Designing a minibinder against a Tenuibacillus multivorans PDZ domain-containing protein

The starting design is a 69-residue, three-helix minibinder, and its target is a PDZ domain-containing protein from Tenuibacillus multivorans. All structures and binding changes here are computed predictions, not measurements.

Target: MAFGTYQFMTNLKRVLEDGEDLRPTFWKSWLGFSHSSVRVEKGSKVRGIKEGTPAEKAGIDKGDVITGVNGKQVESFQDLERMITTSEVGEILTLTIDRNGTEGDVRCETVPYPVEYRKKVEW

Starting design: SEERRKLLRELVQDFVMRIRMHFLPYEDEAERRIDEIYEEYKNPLEALIALAELYMELKRKEEEEDAAN

Co-folded model of the target and the binder:
Amino acid sequence: MAFGTYQFMTNLKRVLEDGEDLRPTFWKSWLGFSHSSVRVEKGSKVRGIKEGTPAEKAGIDKGDVITGVNGKQVESFQDLERMITTSEVGEILTLTIDRNGTEGDVRCETVPYPVEYRKKVEW
Amino acid sequence: SEERRKLLRELVQDFVMRIRMHFLPYEDEAERRIDEIYEEYKNPLEALIALAELYMELKRKEEEEDAAN
């Protein structure tokens, strides 16, 4: 189970049982790219980039493998997702990126993790 | 309680955002499927179950495409 799904289900259980919401502790920040570690030995590969985000502005491309954050090694999707989403909003993260066998660092400032515009529903 | 029901509605919207942001290559499909879920289901728990099924479906698609590459 992916990091985000496990945390979501844990929070749902707490809300249903105790009325407590753990969301403020899990998902604070985001950079604007999606990623996965499928068929990646170490790190997590960029799969998509949202327009208008720090990731786009920093020149992060699909296919880049993120191997480090602030000098710490990224082993997998779960590592990278945790490092980014639990950082403080506005924190500058130094990402170590392997692009076609060439490694380099990119600095990226986090923004708030997106929230859904609330649709009006009858429930 | 009404407070708990409000939190469940917020969880639905949060999960929607997580699906959209985790599956950016499928963003258009995800948005369409999410709109269908909002229209079809009668309460937040039913909507959450349907969203979980959508998440697993998109995850399988991503894994299949990676395996084909």

The binder's first helix supplies most of the interface, with Leu11 and Phe15 against the target's Phe8, and Met21 against its Trp30 and Pro114. In the following loop, binder Leu24 rests on target Phe33, Ser34 and Gly48 through Lys50. All three helices meet the target's terminal Trp123, and the third also reaches its Arg47. Each design is compared with the reference, the best design so far, which changes only where stated.

1. Glutamate in place of Asp66, in the binder's third helix, is predicted to leave binding as it is. Both acids touch target Val38 and form a salt bridge with target Arg47. The extra methylene adds some packing against that arginine, to no apparent benefit.

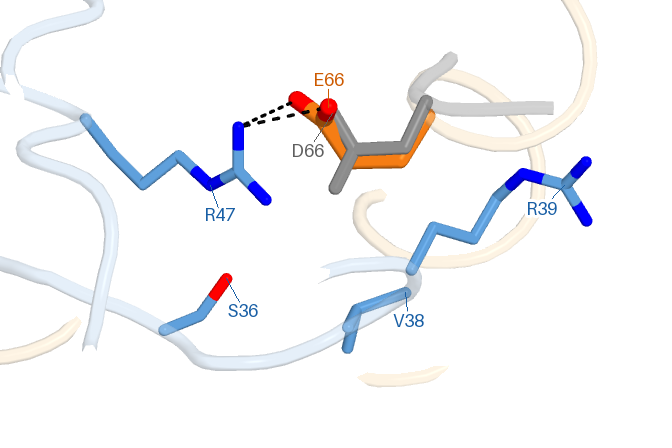
Glutamate in place of Asp66 near target Val38 and Arg47, with the old side chain gray, the new one orange and target residues blue. Dashes in these pictures mark polar contacts in a single prediction; the text follows the consensus of the predictions, so the two can differ.

2. Aspartate in place of Glu62, also in the third helix, has a strongly favorable predicted effect on binding. Glutamate only grazes target Ser36 and Arg47, whereas aspartate makes a salt bridge and a backbone hydrogen bond with Arg47. The binder repositions, and its Phe15 gains target Leu12, Val15 and Leu16 as its Leu7, Leu8 and Leu11 give up contacts there. The shorter acid probably lets this helix settle closer to the arginine. This design becomes the reference.

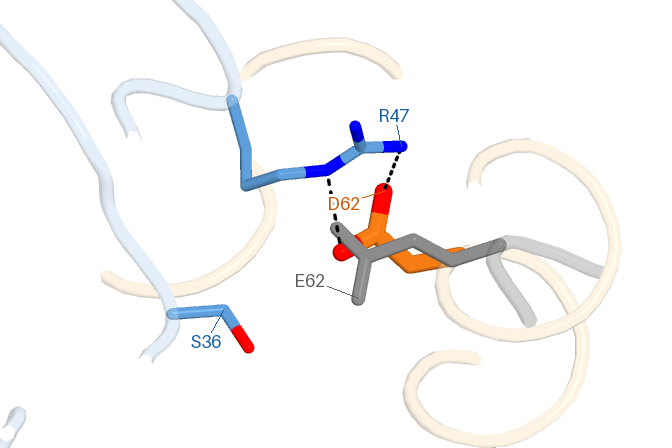
Aspartate in place of Glu62, with target Ser36 and Arg47.

3. With lysine in place of Tyr38, in the binder's second helix, the predicted affinity is lower. Lysine still touches target Val121 and Trp123, but binder Arg9 loses its packing and hydrogen bond with Trp123. A flexible, charged chain is probably a poorer support than an aromatic ring for these nonpolar residues of the target's tail.

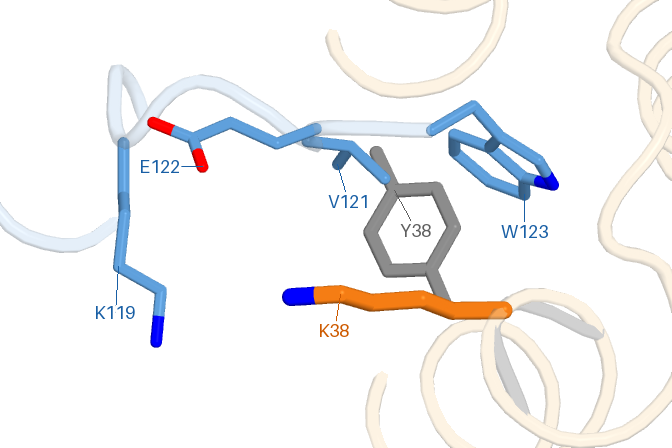
Lysine in place of Tyr38, with target Val121 and Trp123.

4. Methionine in place of Leu24, in the binder's loop, is predicted to weaken binding greatly. Leucine nestles against target Phe33, Ser34, Gly48 and Ile49. The mutant cannot be placed reliably on the target, so its contacts are unknown, but a longer, unbranched chain may fit this site poorly.

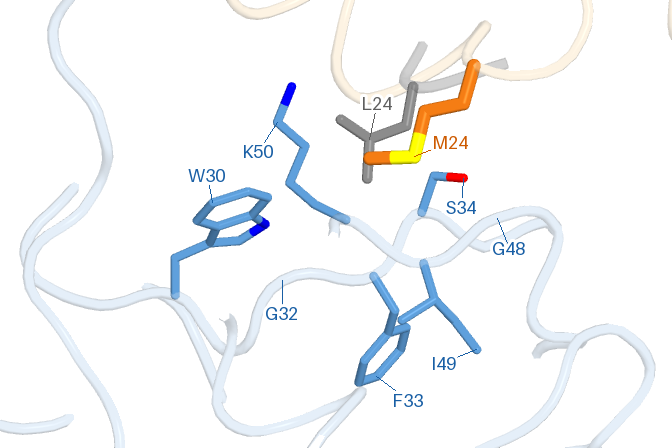
Methionine in place of Leu24, with target Phe33, Ser34, Gly48 and Ile49.

5. Tyrosine in place of Arg18, in the binder's first helix, is favorable for predicted binding. Arginine lies against target Trp27, while tyrosine meets target Leu22. Binder Val12 trades target Trp123 for Val121, and binder Gln13 gains target Arg118 and Lys120, although binder Glu10 loses its salt bridge to target Arg23. Removing a positive charge from a helix that faces several basic residues may help. This design is the new reference.

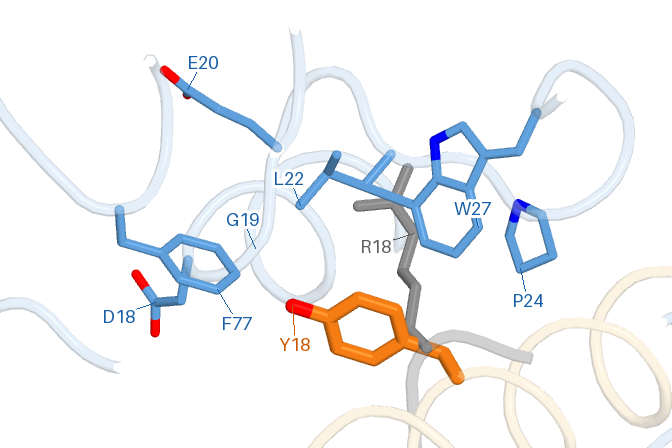
Tyrosine in place of Arg18, with target Leu22 and Trp27.

6. With arginine in place of Gln13, in the binder's first helix, the computed affinity falls. Glutamine lies along target Arg118, Lys120 and Val121, and hydrogen-bonds to the Val121 backbone. Arginine loses that bond and brings positive charge near target Arg23 and Lys120. Repulsion plausibly contributes as the binder moves and its Asp14 loses a salt bridge to target Arg118.

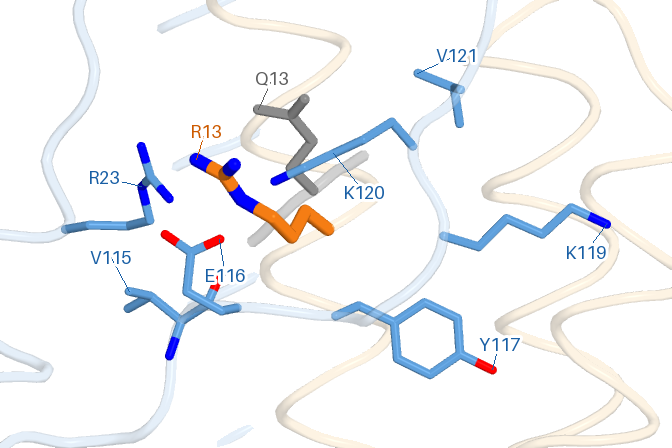
Arginine in place of Gln13, with target Arg23, Lys120 and Val121.

7. Tryptophan in place of the binder's Gln13 is predicted to weaken binding severely. Of glutamine's partners it keeps only target Lys120, and as the binder shifts, its Arg9 and Val12 also leave target Val121. Charge therefore cannot be the whole story here. Both replacements are larger than glutamine and lose its hydrogen bond, suggesting a need for a modestly sized polar group.

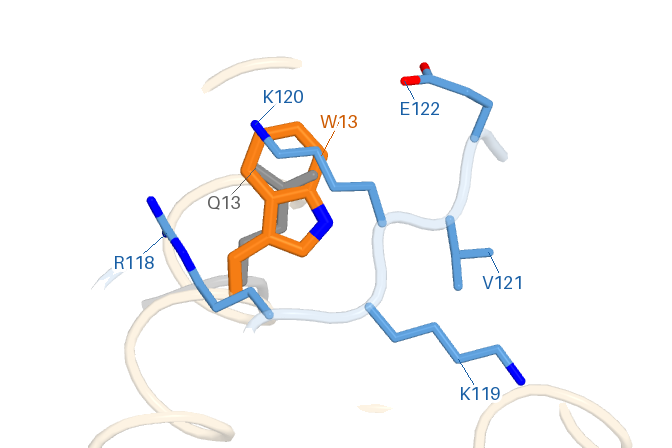
Tryptophan in place of Gln13, with target Arg118, Lys120 and Val121.

8. Phenylalanine in place of the binder's Asp66 is neutral for predicted binding. In the current reference, aspartate forms salt bridges with target Arg39, Lys45 and Arg47. The ring instead leans on target Val38, Lys45 and Arg47, and the binder moves. Packing may compensate for the lost charge pairs, or this position may simply contribute little, which would also fit the glutamate result.

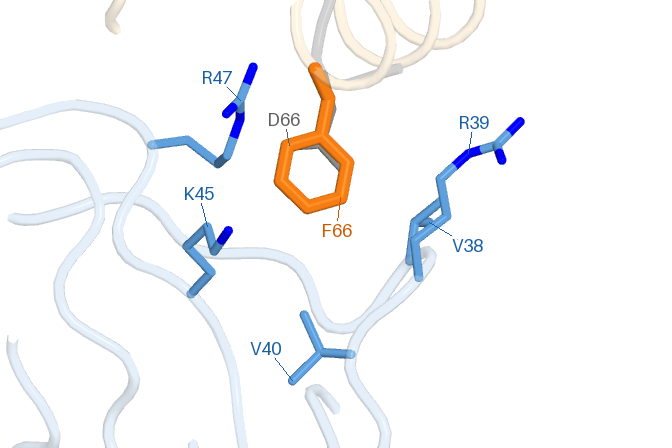
Phenylalanine in place of Asp66, with target Val38, Arg39, Lys45 and Arg47.

9. With phenylalanine in place of Arg20, in the binder's first helix, the predicted affinity is much lower. Arginine lies against target Tyr117 and hydrogen-bonds to its backbone. Phenylalanine touches target Tyr117 and Lys119 but has no side-chain donor. The binder shifts, parting its Val12 from target Val121 and its Gln13 from target Arg118, so the lost bond probably helps hold this stretch of the target.

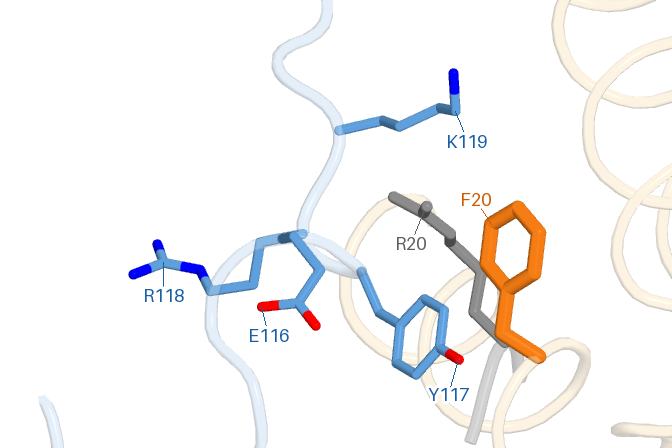
Phenylalanine in place of Arg20, with target Tyr117 and Lys119.

10. Tyrosine in place of Met17, in the binder's first helix, is expected to weaken binding greatly. Methionine fits among target Pro24, Tyr113, Val115, Tyr117 and Arg118. The mutant yields no dependable bound arrangement to inspect, but a rigid ring may be unable to enter a space that suits a flexible chain.

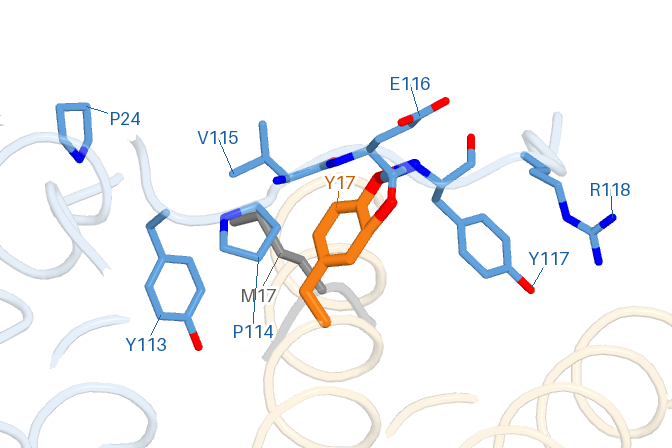
Tyrosine in place of Met17, with target Pro24, Tyr113, Val115, Tyr117 and Arg118.

11. Serine in place of Glu10, in the binder's first helix, has a favorable predicted effect. Glutamate only brushes target Arg118, whereas serine hydrogen-bonds to target Arg23 through both side chain and backbone. Binder Leu11 also gains Arg23, and binder Leu7 gains target Val15 and Asp21. The small side chain seems to let this target loop approach. Binder Tyr18 loses target Leu22, so its earlier benefit may not depend on that contact. This design becomes the reference.

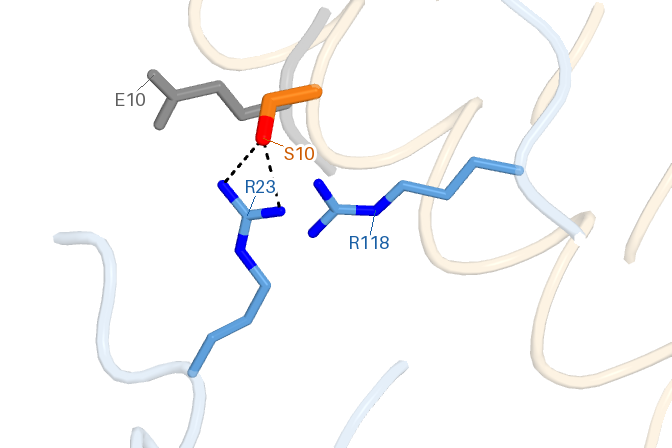
Serine in place of Glu10, with target Arg23 and Arg118.

12. With glutamate in place of Leu7, in the binder's first helix, the modelled affinity is lower. Leucine covers target Val15 and Asp21, while glutamate finds no lasting partner. Binder Ser10 loses its backbone bond to target Arg23, and binder Leu11 loses that arginine too. An acid is probably ill suited beside a nonpolar valine and another acid.

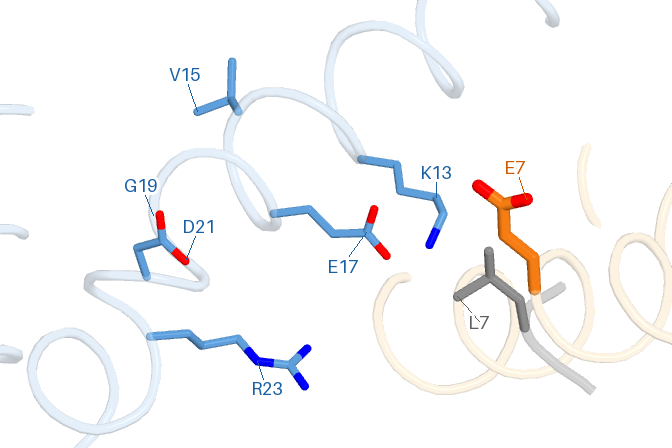
Glutamate in place of Leu7, with target Val15, Asp21 and Arg23.

13. Lysine in place of the binder's Tyr38, now on the current reference, is predicted to weaken binding greatly. Here tyrosine contacts target Lys119, Val121 and Trp123 and hydrogen-bonds to the Lys119 backbone. Lysine keeps only Trp123 and bonds to the backbone of target Glu122, while binder Arg9 and Val12 lose Val121. The penalty may exceed that in design 3 because tyrosine now does more.

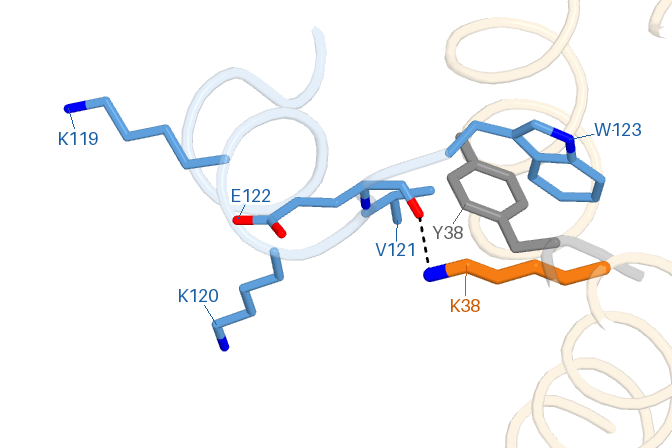
Lysine in place of Tyr38, with target Lys119, Val121, Glu122 and Trp123.

14. Arginine in place of His22, in the binder's first helix, is unfavorable for predicted binding. Both residues touch target Phe77, so the local contacts do not explain the result. Farther away, binder Glu63 loses a hydrogen bond to target Arg39, and binder Glu65 loses a salt bridge to target Lys62.

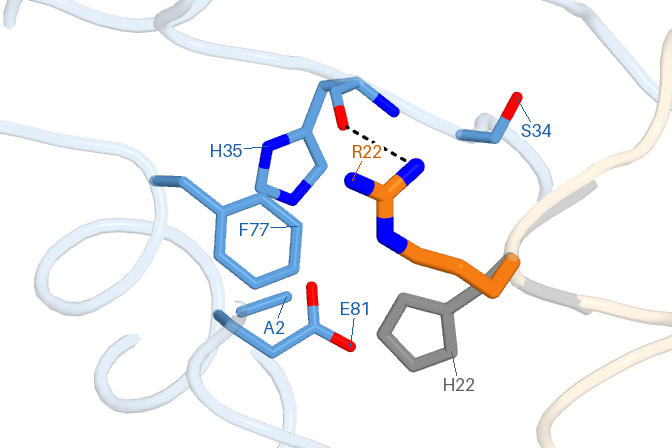
Arginine in place of His22, with target Phe77 and Glu81.

15. With isoleucine in place of Met21, in the binder's first helix, the predicted affinity is about the same. Both side chains contact target Trp30, Tyr113, Pro114 and Tyr117. This largely aromatic patch appears to accept either nonpolar shape.

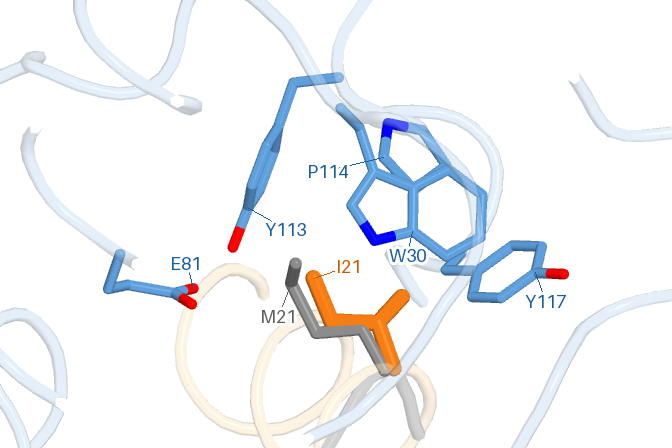
Isoleucine in place of Met21, with target Trp30, Tyr113, Pro114 and Tyr117.

16. Valine in place of the binder's Leu24 is predicted to leave binding essentially unchanged. Valine no longer reaches target Phe33 but keeps Ser34, Gly48, Ile49 and Lys50. A smaller branched side chain seems sufficient here.

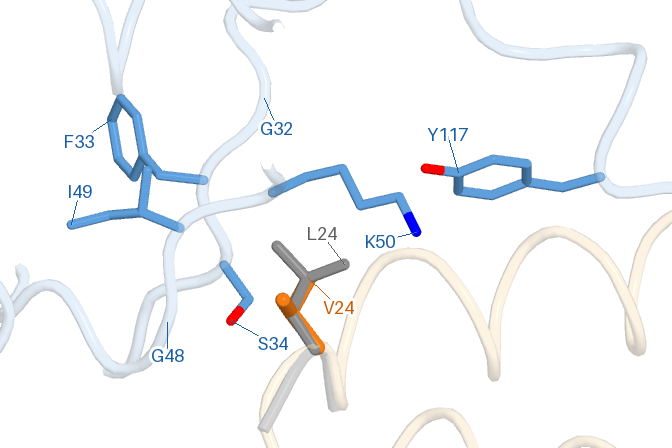
Valine in place of Leu24, with target Phe33, Ser34 and Gly48 through Lys50.

17. Phenylalanine in place of the binder's Leu24 is strongly unfavorable for predicted binding. It touches the same target residues as valine, but binder Pro25 loses target Arg47 and Gly48, and binder Glu65 loses its salt bridge to target Lys62. The ring may prop the loop away. Together with methionine and valine, this suggests a site that tolerates a shorter side chain but not a longer one.

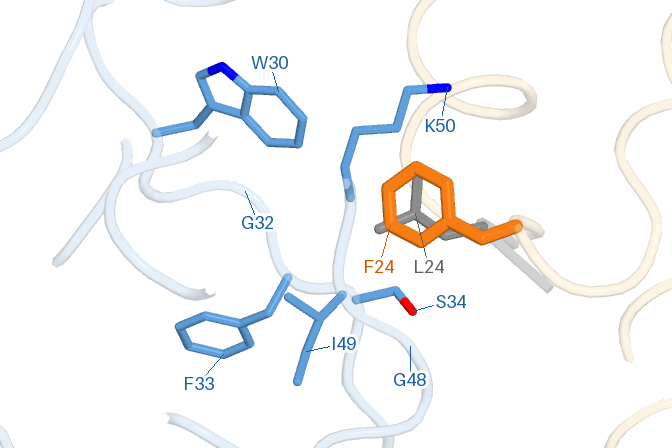
Phenylalanine in place of Leu24, with target Ser34 and Gly48 through Lys50.

The best design overall is design 11, which carries aspartate in place of Glu62, tyrosine in place of Arg18 and serine in place of Glu10. It is predicted to bind far better than the starting design, with a confidently modelled interface.

Final design: SEERRKLLRSLVQDFVMYIRMHFLPYEDEAERRIDEIYEEYKNPLEALIALAELYMELKRKDEEEDAAN

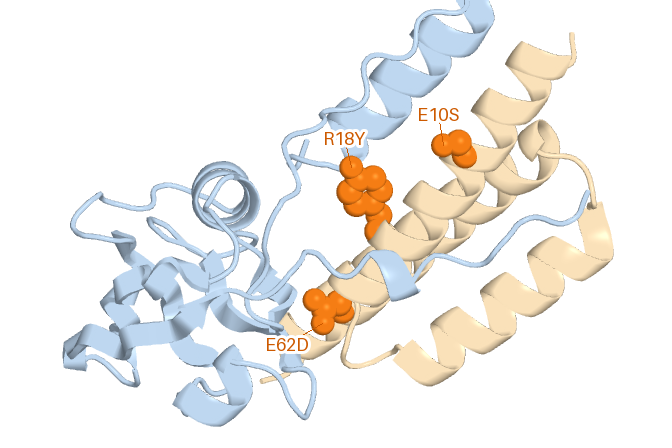
The final complex, with the target pale blue, the binder pale orange and side chains that differ from the start as orange spheres.

For this target, the predictions favor a binder that holds the tail from Tyr113 to Trp123 with both packing and hydrogen bonds to its backbone. That means flexible methionine at binder position 17, a medium-sized nonpolar residue at 21, and Gln13, Arg20 and Tyr38 as bonding partners. Elsewhere, they favor nonpolar leucine at 7, small polar serine at 10 facing target Arg23, a compact branched residue at 24, and a short acid at 62 facing target Arg47. Position 66 is permissive.

The predictions disfavor large aromatic rings at binder positions 13, 17, 20 and 24, methionine at 24, and an acid at 7. They also argue against positive side chains at 13, 18, 22 and 38, on a surface where the target already presents many arginines and lysines.